# Substitutions in a minibinder against tRNA(His) guanylyltransferase

Target, tRNA(His) guanylyltransferase: MANSKYEYVRNFEKHDKLLPNTWIVIRLDGNGFHKFSNKHNFEKPNDIRALNLMNDAATSVFLKFPDIILAYGNSDEYSFVFRKTTQLYDRRESKLITSIVSFFTSNYVFLWPNYFFDTVLRYPPSFDARIILYPSTQNLRDYLSWRQVDCHINNLYNTTFWALVQKGKLSTTDAEKMLIVSF

Starting binder: MEIIEVSELVETKKGVFKLRVLYSGKYDKKDIEKVAEKYKEKLEKVEDEEDDDDYIDYLIDSAFEAGESDDDDLPAVVLQYGNQQVIARVLVEK

All complex structures were predicted, and effects on binding were computed from them rather than measured.

## G67E + A88I

Binder G67, in helix 2, shared a backbone hydrogen bond with target K84, while binder A88, in strand 4, grazed target F62, I69 and L70. The predicted effect of replacing both was strongly negative. The candidate could not be placed reliably on the target, and neither substitution could be blamed individually.

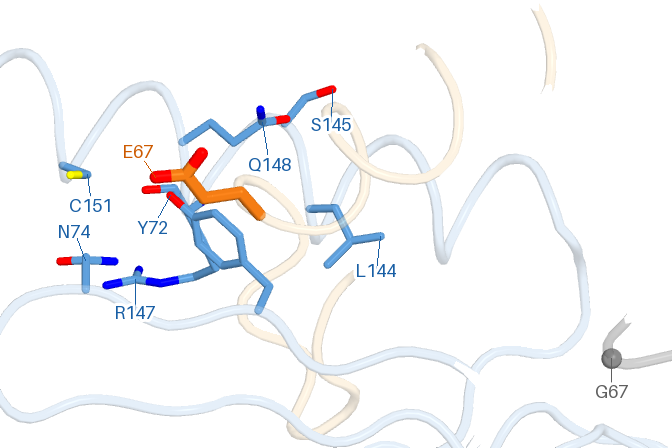
G67E with the variant laid onto the earlier pose, showing the old side chain in gray, the new in orange and target residues, including Y72, L144 and Q148, in blue. Throughout, dashed lines are the polar contacts of just the one model drawn; some don't hold up in repeat predictions, and the text doesn't count them.

## G67P

Proline alone replaced the binder glycine that bonded to target K84. Predicted binding was much weaker, with no dependable binding arrangement. Proline restricts the backbone and lacks an amide hydrogen, so it may have disrupted a local geometry that glycine allowed.

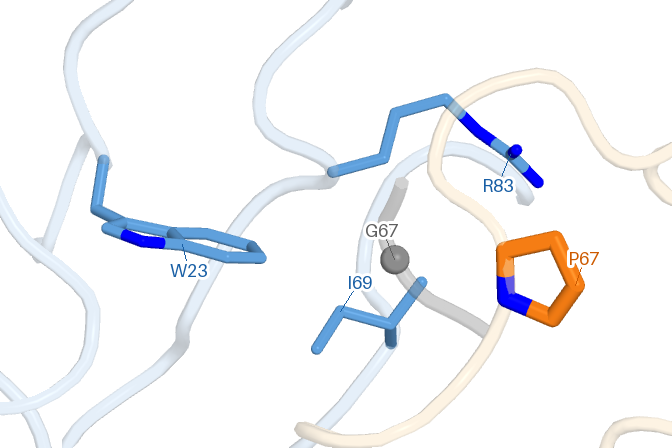
G67P laid onto the earlier pose, with target W23, I69 and R83.

## A66M

The neighboring binder residue, A66, made only light contact with target R83. Methionine there was expected to hurt. The binder's placement became uncertain, perhaps because this part of helix 2 had little room for a long side chain.

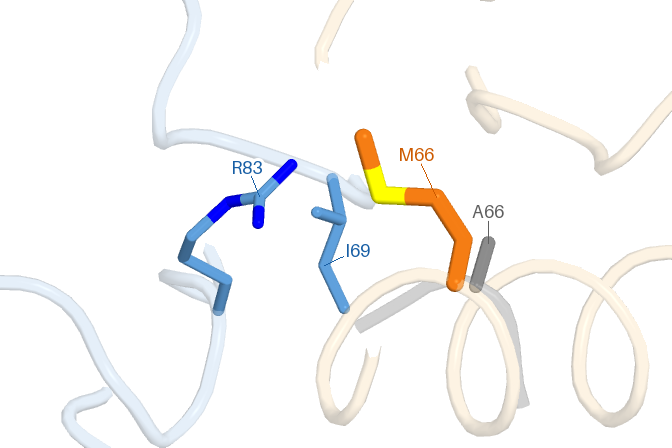
A66M beside target I69 and R83.

## A36S

Binder A36 sat in helix 1, without consistent target contact. Serine was predicted to be beneficial, and this candidate replaced the starting design as the current lead. S36 did not engage the target either, but binder D53 and D57 gained hydrogen bonds to target H152 and Q148, respectively. The benefit was probably indirect, through a shift in how helix 2 sat.

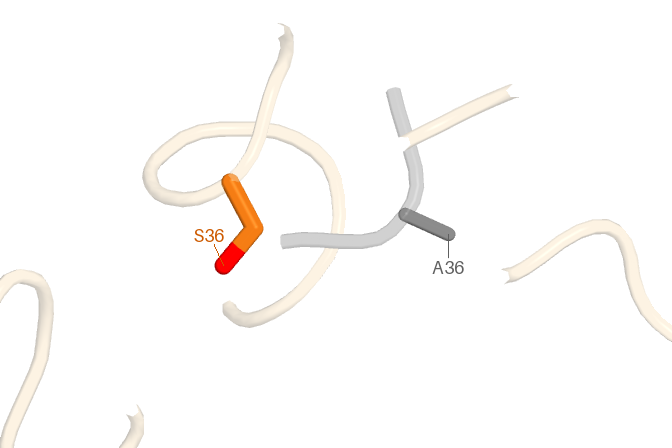
A36S with the old binder laid onto the new pose and no target residue close enough to draw.

## D70E

In the current lead, binder loop residue D70 only brushed target R83 and T85. Lengthening it to glutamate was predicted to be neutral, and the substitution was not kept. E70 had no persistent partner, suggesting that those marginal contacts mattered little.

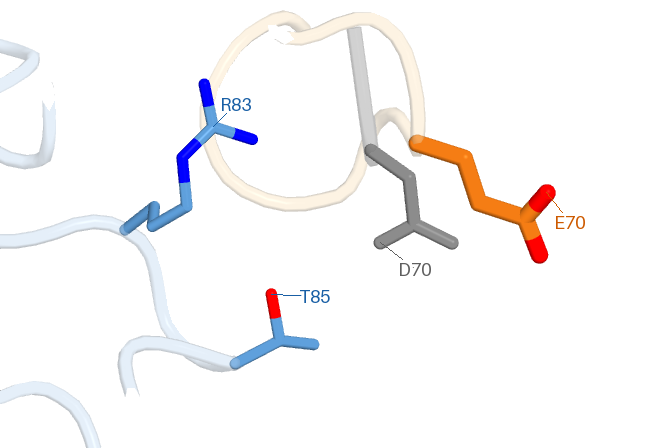
D70E near target R83 and T85.

## Q84R + A88D

Both substitutions lay in binder strand 4. Q84 had hydrogen-bonded to target Y72 and rested against Y72 and C151, while binder A88 had skimmed target F62, I69 and L70. The pair was predicted to be highly deleterious. No reliable complex emerged. Charges are costly to bury against nonpolar groups, which might apply to either substitution.

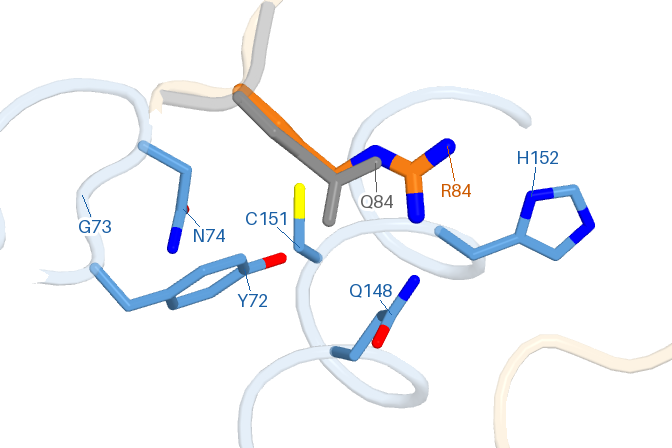
Q84R with target residues including Y72, Q148 and C151.

## I60K + D71S

Binder I60, in helix 2, lay against target L70 and L144, and binder loop residue D71 made a backbone hydrogen bond to target R83. Predicted binding hardly changed, so the current lead stayed. Both new residues preserved those contacts. Elsewhere, binder A63 reached target I69, and binder D57 lost its bond to target Q148. Lysine's hydrocarbon stem plausibly stood in for isoleucine, and a backbone bond need not depend on the side chain.

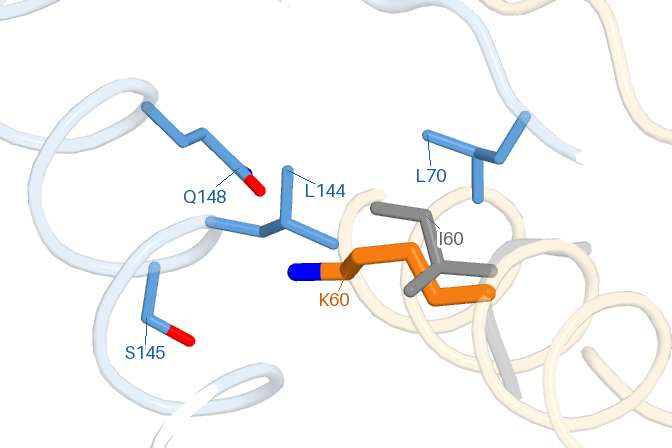
I60K among target L70, L144, S145 and Q148.

## G67V

Valine added a branched side chain at binder G67, the backbone partner of target K84. This was expected to hurt greatly. V67 contacted target W23 and I69, and binder F64 also reached W23, but the K84 bond disappeared, as did the backbone bonds from binder S69 and D71 to target R83. Every candidate lacking this glycine fared badly, suggesting that its small size or backbone freedom helped seat the following loop.

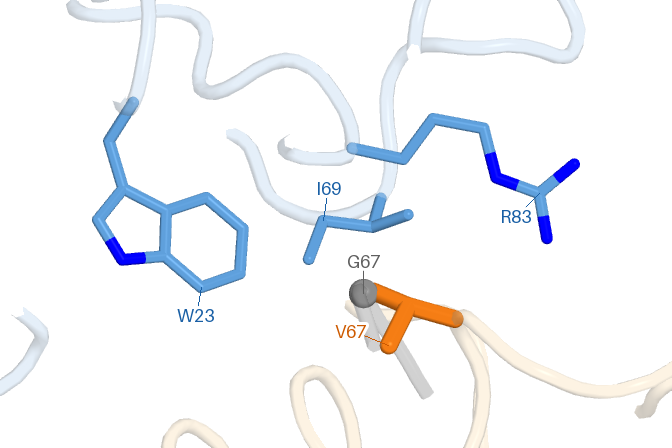
G67V with target W23, I69 and R83.

## D53E

Binder D53, in helix 2, hydrogen-bonded to target H152. Glutamate had essentially no predicted effect and was not carried forward. It kept the bond and added packing against the histidine, so either acid apparently had enough reach.

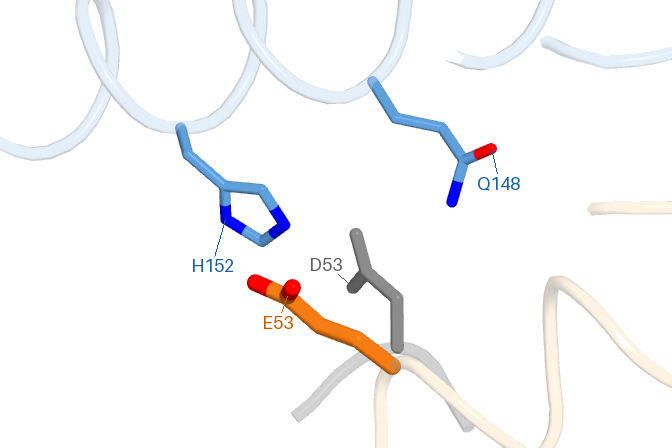
D53E near target Q148 and H152.

## I4L + D52L

Neither binder I4, in strand 1, nor D52, in helix 2, touched the target consistently. With leucine at both, predicted binding was stronger, and the pair joined A36S in the current lead.

The leucines made no steady target contact themselves. However, binder G67, Q80 and N83 gained hydrogen bonds to target R83, N52 and S75, respectively, while binder L9, D57 and F64 lost contacts with target L63, Q148 and L144. The binder seemed to have settled differently, though the contacts did not reveal which substitution was responsible.

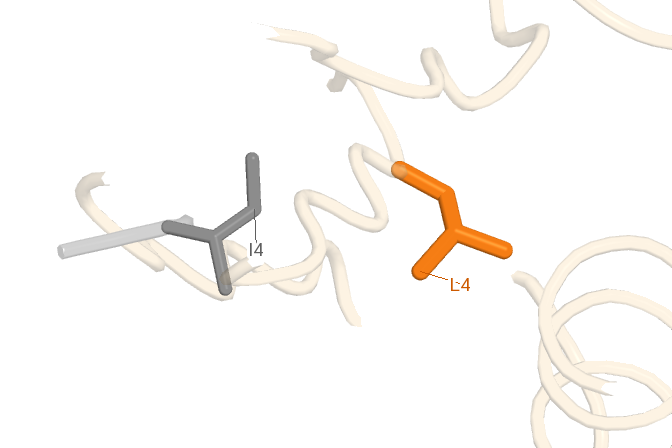
I4L with the old binder laid onto the new pose and no target residue within drawing range.

## I3Y

Binder I3, in a loop near the N terminus, lightly touched target L63. The predicted effect of tyrosine was negative. Y3 found no stable partner. Binder L9, A63 and F64 gained packing against target F62, I69 and L144, respectively, but binder G67 lost its bond to target R83, a loss that may have outweighed the gains.

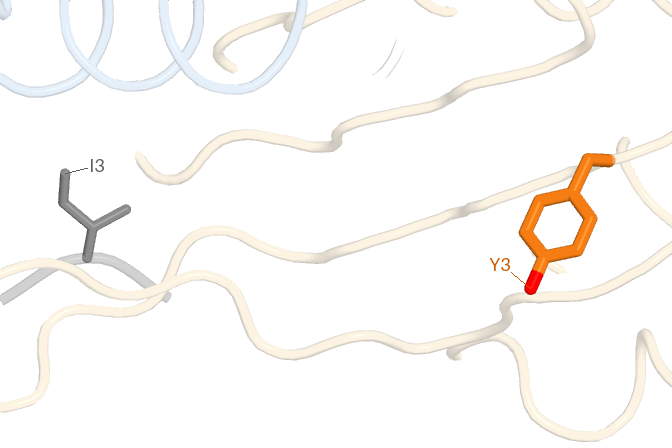
I3Y with the old binder laid onto the new pose and no target residue near enough to show.

## A63V

The methyl group of binder A63, in helix 2, rested on target L70. Valine made predicted binding much weaker. V63 touched both target I69 and L70, but binder I60 lost L70, and the backbone bond of binder G67 switched from target R83 to K84. The extra bulk probably nudged the helix out of a close fit.

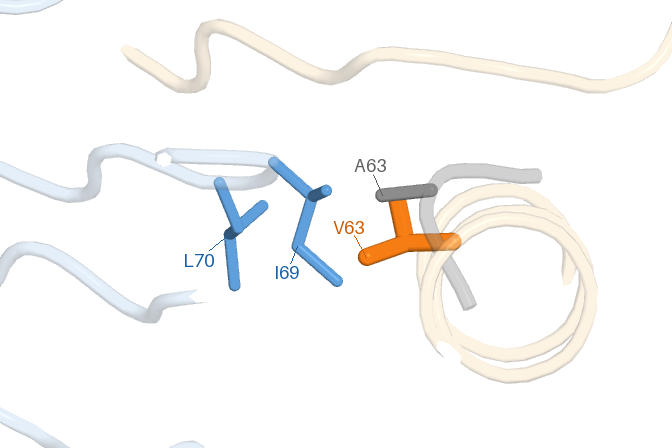
A63V against target I69 and L70.

## Q84L + I87E

In strand 4, binder Q84 contacted target Y72 and C151. Binder I87 lay against target A58, F62 and A71 and paired its backbone with A71. Replacing both was expected to hurt severely, and the candidate had no trustworthy placement. Burying glutamate in a nonpolar patch was a plausible cause, although I87E was not tested alone.

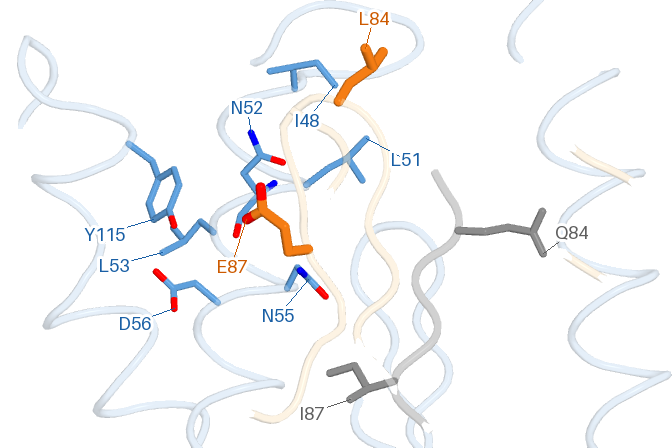
Q84L + I87E laid onto the earlier pose, with target residues including L51, N52 and N55.

## F64Y

Binder F64, in helix 2, nestled among target T137, L140 and R141. Tyrosine added just a hydroxyl group, yet was predicted to be strongly deleterious. The ring kept its partners and gained target W23, and binder A63 reached target I69, while binder D53 lost its bond to target H152. These contacts did not readily explain so large an effect, but the largely nonpolar site may have disfavored a polar group.

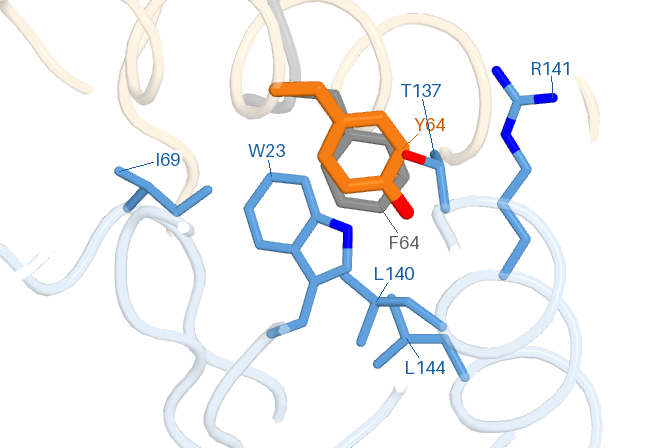
F64Y with target residues including W23, T137, L140 and R141.

## L79M

Binder L79, in strand 3, had no lasting contact with the target. Methionine was expected to help greatly and was carried into the current lead. M79 likewise had no regular target partner, but binder I56 now met target Q148 and binder F64 met target W23, while binder D71 lost its bond to target R83. The flexible methionine may have altered the binder's own packing and thereby adjusted helix 2.

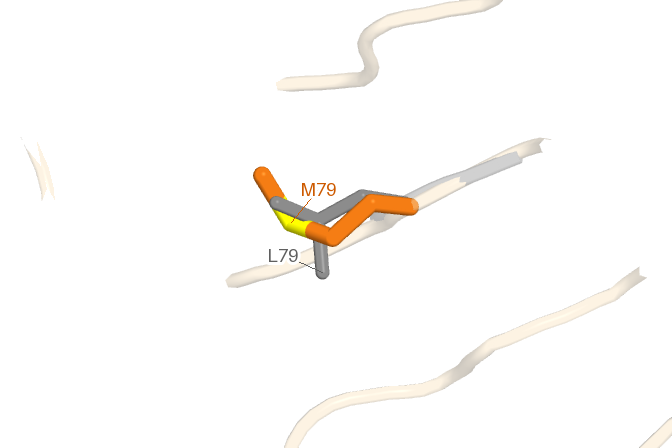
L79M, with no target residue close enough to draw.

## F64E + I87L

Binder F64 contacted target W23, T137, L140 and R141, and binder I87 contacted target T59, F62 and A71. The predicted effect of the double substitution was large and negative.

L87 preserved isoleucine's contacts, including the backbone bond. E64 still touched target W23 and T137 and hydrogen-bonded to the latter, but lost L140 and R141. Among other shifts, binder Q80 and N83 lost their bonds to target N52 and S75. As with F64Y, polarity at position 64 was a likely problem, though a contribution from I87L could not be excluded.

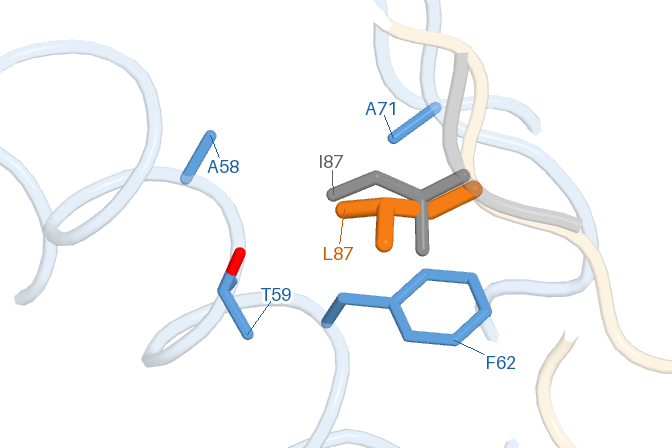
I87L among target A58, T59, F62 and A71.

## Q84I

Binder Q84 rested against target Y72 and C151 and hydrogen-bonded to Y72. Isoleucine was predicted to be neutral and was not adopted. It kept the packing without the hydrogen bond, and binder I56 gained contact with target Y72. The bond thus seemed dispensable, making its loss an unlikely explanation for the two earlier candidates that changed Q84.

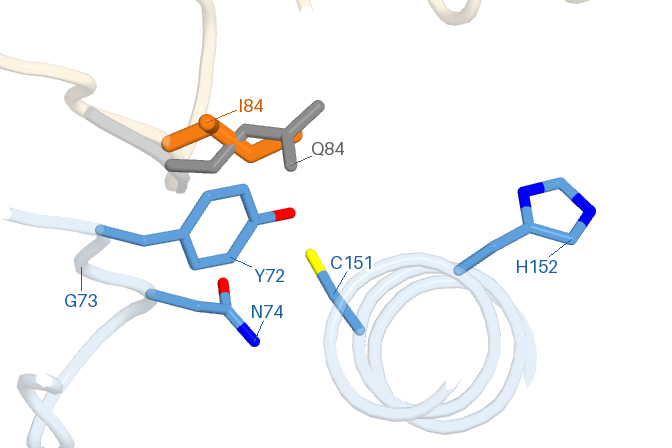
Q84I with target residues including Y72, C151 and H152.

## I4L + A36S + D52L + L79M

The best design carried these four substitutions, and its predicted binding was much stronger than that of the starting binder.

Final binder: MEILEVSELVETKKGVFKLRVLYSGKYDKKDIEKVSEKYKEKLEKVEDEEDLDDYIDYLIDSAFEAGESDDDDLPAVVMQYGNQQVIARVLVEK

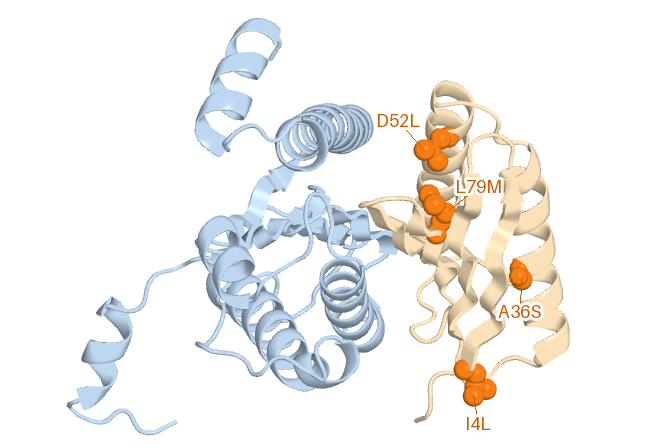
The final complex, with the target in pale blue, the binder in pale orange and side chains that differ from the start as orange spheres.

## What this target wanted from a binder

The predictions favored a strand that paired with the target's backbone. Binder Q85, I87 and R89 bonded to target G73, A71 and I69, respectively, while the nonpolar I87 side chain covered target T59 and F62. Binder V86 and Q84 lay against target Y72, and position 84 accepted either glutamine or isoleucine. Candidates that added charge to this strand fared very poorly, although each carried two substitutions.

In binder helix 2, the predictions favored phenylalanine at 64 beside target W23 and L140, a small alanine at 63 against target L70, and glycine at 67 ahead of the loop that bonded to target R83. Binder I60 supplied hydrocarbon contact with target L70 and L144, and binder D61, never varied, formed a salt bridge with target R141. The changes to avoid were polarity at binder position 64, added bulk at 3, 63 or 66, and replacement of G67.

None of the retained substitutions made steady target contact. The predictions therefore favored preserving the central contacts while varying the supporting positions, which probably tuned how the helix and strand met the target.